Scientist: The target is an NADPH oxidoreductase from Hexamita inflata, possibly just one domain of it, and the binder is a nanobody.

The target sequence is: MKTIIVLFHPAPDKSHRNALIQSHLQQLHNITYHIISQQPFDPIYEQTLLKQFDRIIFQYPLYNYNIPGIGKLYLDAVLDKKLFRNKWLRIIITTGQPRMFYKTKLIQTVFKSWECVSELCGFVFEDPFVLFGLQKESKIIELKKILKR

The starting nanobody is: QVQLVESGGGLVQAGDSLRLSCAASGRTSSINFMAWFRQAPGKEREFVAAIRWSDGSTYYADSVRGRFTISKDNAKNTVNLRMNSLKSEDTAIYYCAATNLIITSTEDFGGLFRYWGQGTQVTVSS

The two are predicted to dock like this:
Amino acid sequence: MKTIIVLFHPAPDKSHRNALIQSHLQQLHNITYHIISQQPFDPIYEQTLLKQFDRIIFQYPLYNYNIPGIGKLYLDAVLDKKLFRNKWLRIIITTGQPRMFYKTKLIQTVFKSWECVSELCGFVFEDPFVLFGLQKESKIIELKKILKR
Amino acid sequence: QVQLVESGGGLVQAGDSLRLSCAASGRTSSINFMAWFRQAPGKEREFVAAIRWSDGSTYYADSVRGRFTISKDNAKNTVNLRMNSLKSEDTAIYYCAATNLIITSTEDFGGLFRYWGQGTQVTVSS
């Protein structure tokens, strides 16, 4: 399954957890990484690029229970209700703090929001992946096995 | 935000060598791959060679493997294509291309390159 991972990070050099995930996943034969760290980006180019893939993954650090601002700008400009029918969608979220610092209901609200986006755009929504602070490479290896197909 | 300028094309005889150069300018720090593509008259554009900027790994189309060498000069932000043992079928417009994508497979490579030069003509007469 031809897959693109769009990583949203305003300061990529400061994202140890996202860099770790990238180092593992970019080894996979079917994975393309696309890093969005600043504006401007061209929405037409981005749409044309994303249409070439069967699976789209949005990866980002969780900022205030939400996507970073650059990611929101990207999604608002690039996602279109008609362009992504029958494509697969997954999200990869990292957190700075360990799991116990996050309310389950609020994490689930993030997932539910993405389910709604997926339905509007015609995506097949895959299970979200979260790497919490202090979690190790064993969680990433599990994800790597899932994405290898 | 990245500009690419090719140089070094020309008319040569079969068996000759040529060296193409491509200079990148603008926001070059985000470039992950640079490549050469070519398009012969009446044919689709095809991949020739690529180099990963981070580690210098090289990739070649089967039609040029062993005859062409891609190399980079980090200090000048340039990529070079040395073409040896040129054949008439190597006649084409050669395009320099660049991408900021991180790619691990060369299949369908051409669709993943965002920035393109204007091309330089290489003509190989027999």

Where does it sit?

Colleague: Against a strand and its neighbouring helices and loops, mainly through CDR3. Every structure here, and every gain, loss or tie, is a computed estimate rather than a measurement. Numbering is sequential along each chain, not by an antibody scheme.

Scientist: Each trial alters the parent, the best design so far. What happens with I102L/I103N in CDR3?

Colleague: The modelled interface deteriorates sharply, and no reliable pose emerges. The parent's I102 lies against target Q26 and Y33, pairing backbones with Y33, while I103 grazes target T32. Both swaps remove beta branching, which may help keep this stretch extended.

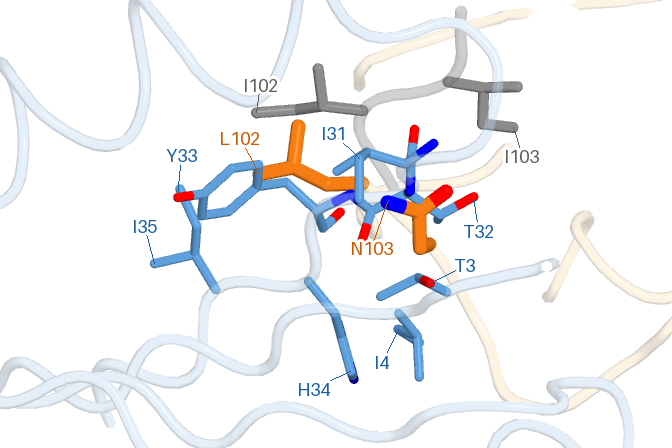
I102L/I103N near target T32, Y33 and H34, with old side chains gray, new ones orange and target residues blue. Dashes in these pictures mark polar contacts in a single prediction; the discussion ignores those that don't recur across predictions.

Scientist: And R27K/L101I?

Colleague: Again the modelled interface deteriorates badly, leaving the pose uncertain. Binder R27, in CDR1, only brushes target Q38, but L101 nestles against target T32, H34 and L49. Isoleucine branches closer to the backbone and may fit less well, though neither swap is isolated.

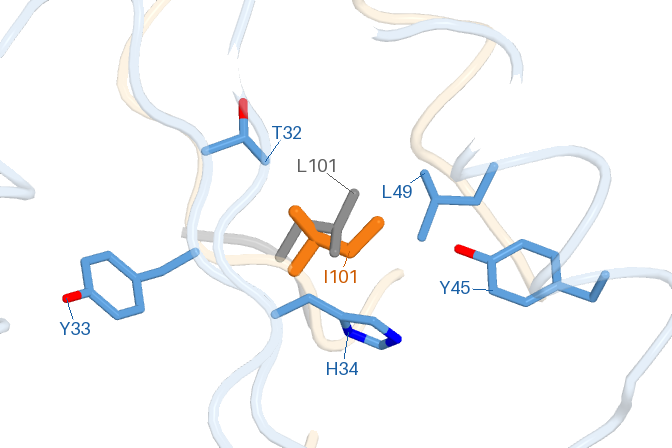
L101I beside target T32, H34 and L49.

Scientist: What about I102D/G111D/R114S?

Colleague: A large deterioration, with no dependable pose. Aspartates replace hydrophobic I102 and flexible G111, whose backbone hydrogen-bonds to target Q52. Serine lacks the long arm that R114 rests on target Y45. Burying charge or losing packing could each be costly.

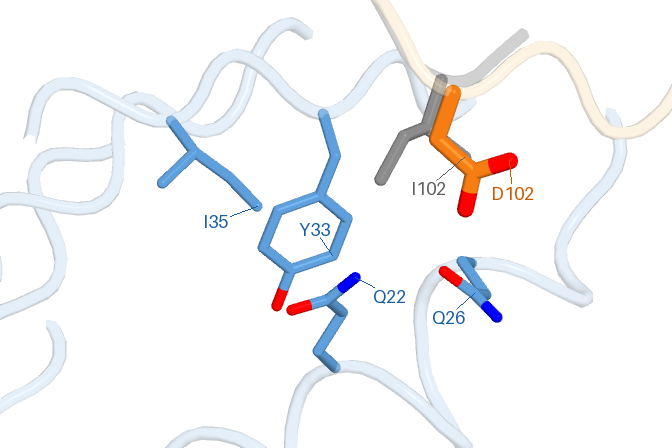
I102D near target Q26 and Y33.

Scientist: How does L101P/I102L/S105T fare?

Colleague: The modelled interface deteriorates, and the nanobody cannot be placed with confidence. Binder S105 only skims target H29, whereas L101 and I102 sit centrally. Proline shortens the side chain at 101 and might distort the neighbouring backbone pairing.

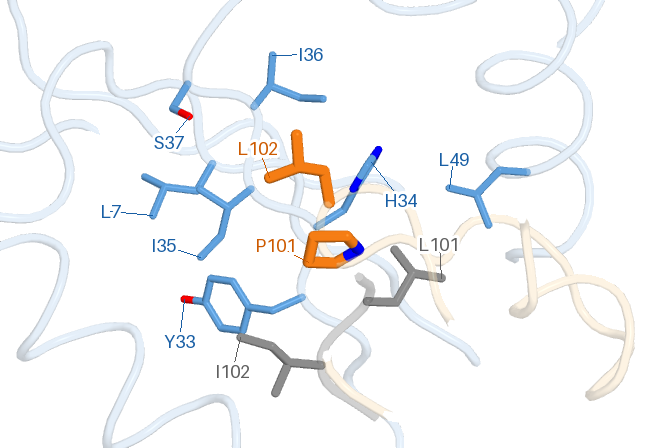
L101P/I102L near target Y33, H34 and L49.

Scientist: And N32Q/G111N?

Colleague: The modelled interface improves, making this the parent. Binder position 32, in CDR1, has no lasting target contact before or after, and N111 keeps glycine's backbone hydrogen bond to target Q52. The contacts don't explain the gain.

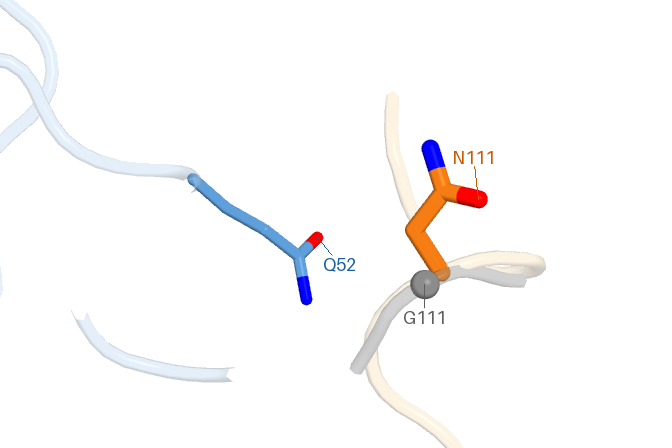
G111N beside target Q52.

Scientist: What does L101P/S105N do?

Colleague: It makes the modelled interface deteriorate steeply. The nanobody adopts another pose: P101 has no steady partner, and N105 brushes target Y63 instead of H29. Losing the leucine's packing may unseat the loop.

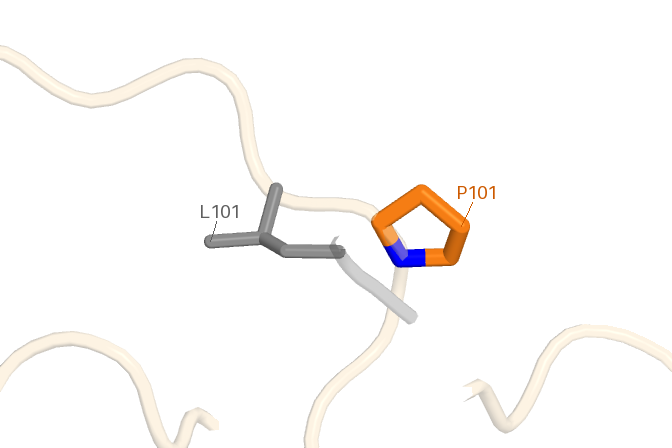
L101P, with the old binder laid onto the new pose and no target residue close enough to draw.

Scientist: Suppose we take D108G/R114L.

Colleague: The modelled interface deteriorates severely, with no trustworthy pose. Glycine cannot make D108's salt bridge to target K2. Leucine is hydrophobic but shorter than arginine, so it may meet target Y45 poorly.

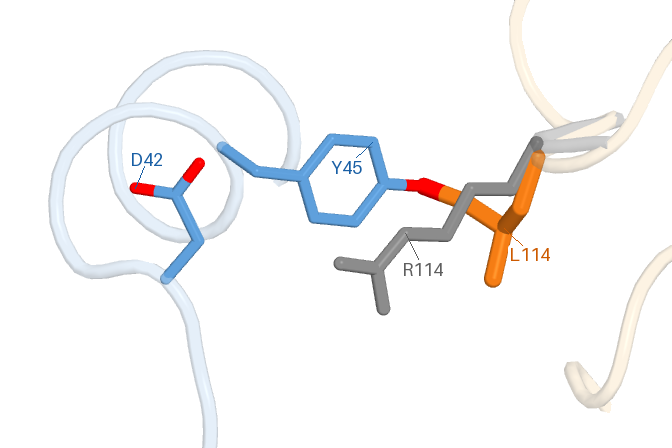
R114L near target D42 and Y45.

Scientist: And L101F/D108Y/N111H?

Colleague: Another large deterioration, and the placement is unresolved. Rings replace the leucine against target L49, the acid paired with target K2 and the asparagine beside target Q52. Crowding and the missing charge are both plausible causes.

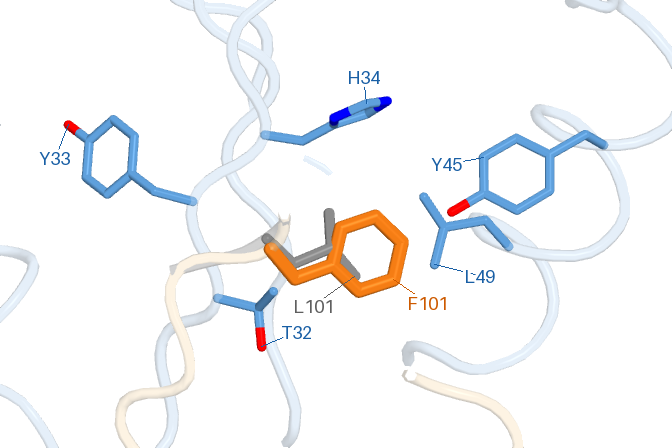
L101F near target T32, H34 and L49.

Scientist: What comes of T104N/R114H?

Colleague: The modelled interface deteriorates. Binder T104 hydrogen-bonds to the backbone of target L28, H29 and I31; asparagine bonds to that of Q27 instead, while lying against L28 and H29. H114 still meets target Y45. Threonine's short hydroxyl side chain may suit this loop better, though histidine could contribute to the loss.

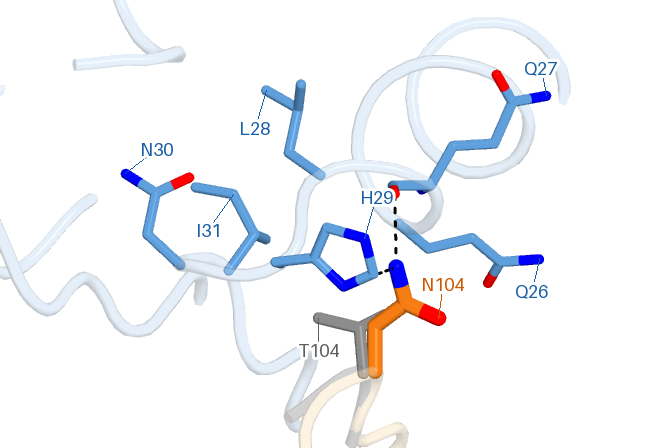
T104N beside target Q27, L28, H29 and I31.

Scientist: How about D55S/N100D/I102Y?

Colleague: Here the modelled interface improves, and all these swaps carry forward. Binder position 55, in CDR2, stays out of steady contact, while D100 now grazes target Y33. Y102 keeps isoleucine's backbone pairing and offers a broad ring to target Q26 and Y33. Binder T104 shifts from target H29 toward Q26, bonding to the backbone of N30 and pairing backbones with I31. The loop may be better seated, but no single swap earns the credit.

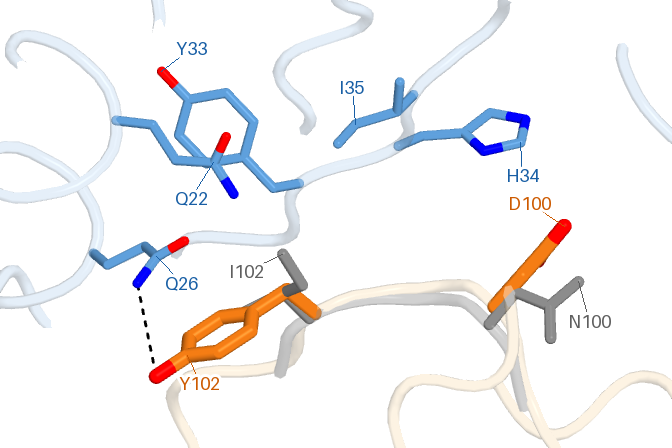
N100D/I102Y near target Q26, Y33 and H34.

Scientist: And F33H/S105N?

Colleague: With those, the modelled interface deteriorates. Binder position 33, in CDR1, has no steady target contact either way. The parent's S105 hydrogen-bonds to target H29 and N30, but asparagine merely skims them, and T104 loses its bond to N30's backbone. Serine's compact hydroxyl probably fits this turn better.

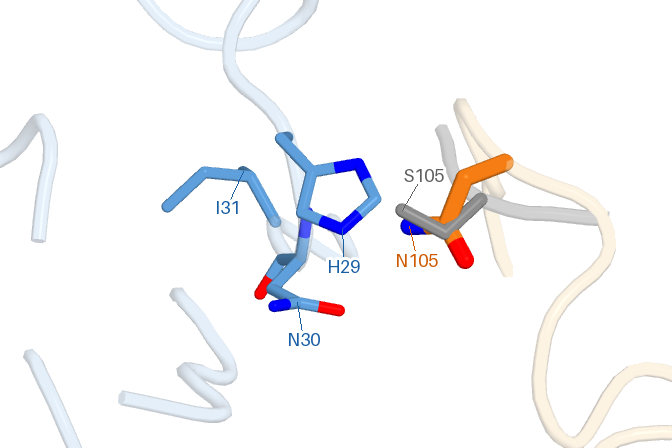
S105N beside target H29, N30 and I31.

Scientist: What about D100N/Y102V/I103L?

Colleague: The modelled interface deteriorates. N100 loses the light touch on target Y33, and L103 still only grazes target T32. V102 keeps its backbone pairing and contact with Y33 but no longer reaches target Q26. Binder T104 slips from target N30 and I31 toward H29. A smaller residue at 102 may support the loop less well.

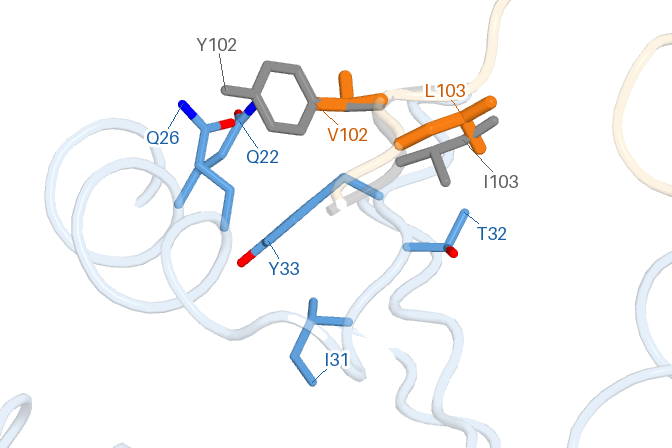
Y102V/I103L near target Q26, T32 and Y33.

Scientist: And F33H/T99V?

Colleague: The modelled interface improves, giving a new parent. Neither binder position, in CDR1 and CDR3 respectively, steadily contacts the target before or after, so any effect is presumably indirect. F33H also appeared in the losing trial with S105N, which casts further suspicion on that asparagine.

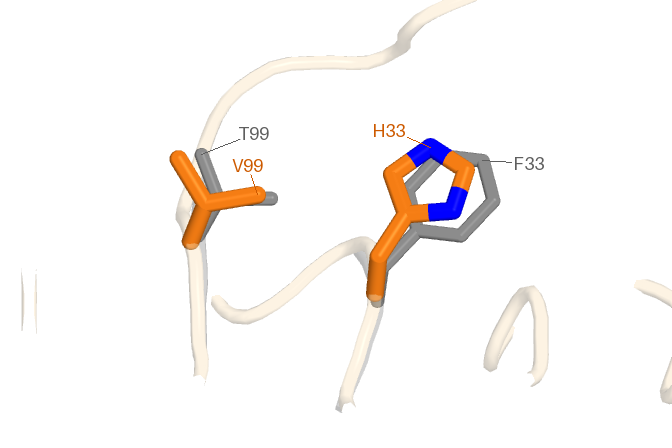
F33H/T99V, with no target residue close enough to draw.

Scientist: What follows from D100E/L101P/S105I?

Colleague: The modelled interface deteriorates heavily, and no convincing pose remains. Glutamate lengthens a residue that now grazes target Y45, proline again displaces the central leucine, and isoleucine lacks the hydroxyl that S105 offers target H29 and N30. Their effects cannot be separated.

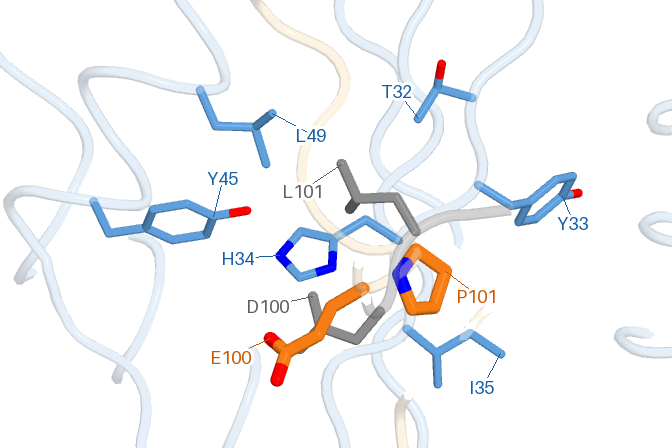
D100E/L101P near target T32, H34, Y45 and L49.

Scientist: And R27Y/R114Q?

Colleague: A marked deterioration of the modelled interface. The parent's R27 rests against target Q39, which tyrosine hardly reaches, while Q114 retains contact with target Y45. Those modest changes don't explain so large a drop. Removing the positive charges may matter, perhaps because target D42 lies near binder position 114.

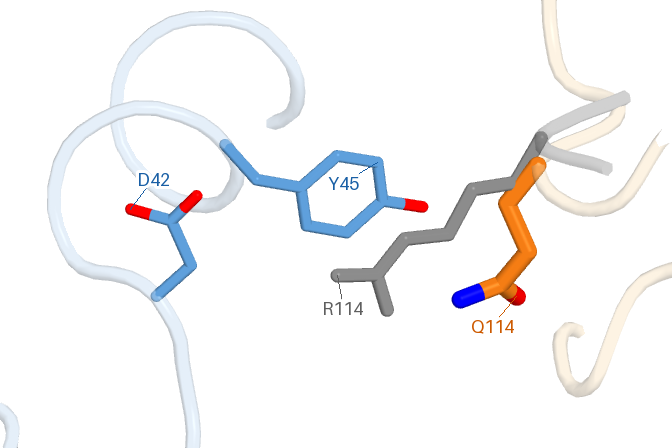
R114Q near target D42 and Y45.

Scientist: How does L101F/L112M/R114S turn out?

Colleague: The modelled interface deteriorates greatly, without a credible pose. Phenylalanine adds bulk at target T32, H34 and L49, flexible methionine replaces the leucine against target F53, and serine is probably too short for target Y45. Any of these could disturb the packing.

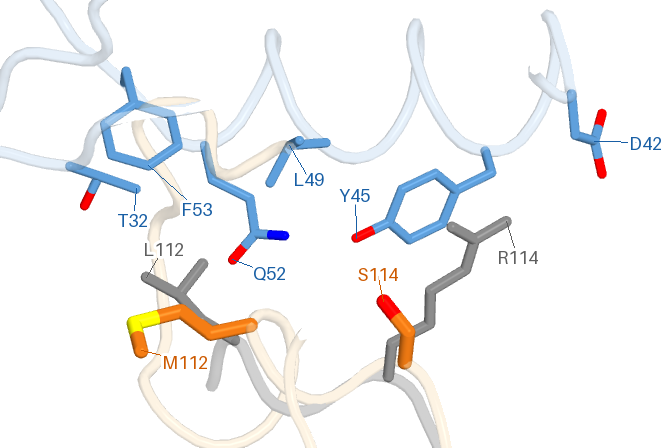
L112M/R114S near target Y45, L49 and F53.

Scientist: Which design is best overall?

Colleague: The one carrying N32Q/F33H/D55S/T99V/N100D/I102Y/G111N. Its modelled interface improves greatly on the start and is confidently predicted.

Its sequence is: QVQLVESGGGLVQAGDSLRLSCAASGRTSSIQHMAWFRQAPGKEREFVAAIRWSSGSTYYADSVRGRFTISKDNAKNTVNLRMNSLKSEDTAIYYCAAVDLYITSTEDFGNLFRYWGQGTQVTVSS

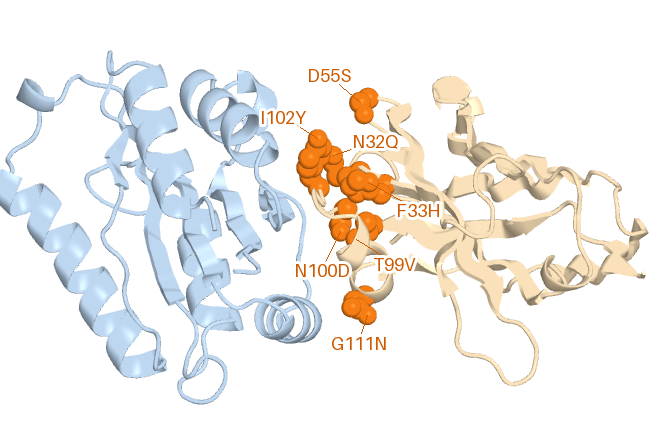
The final complex, with the target pale blue, the binder pale orange and side chains that differ from the start as orange spheres.

Scientist: So what does this target want from a binder?

Colleague: The predictions favor a CDR3 running along the target's strand, with leucine at 101 against target T32, H34 and L49, and tyrosine at 102 meeting Q26 and pairing backbones with Y33. They favor small hydroxyl side chains at binder 104 and 105 for the target's L28 to I31 stretch, where binder E107 also hydrogen-bonds to H29. Around that core, keep binder D108 for target K2, L112 for F53, R114 for Y45 and R27 for Q39.

They disfavor replacing binder L101 or R114, removing the acid at 108, or putting asparagine at 104 or 105. Since swaps always come in groups, these are patterns rather than proven effects of single residues.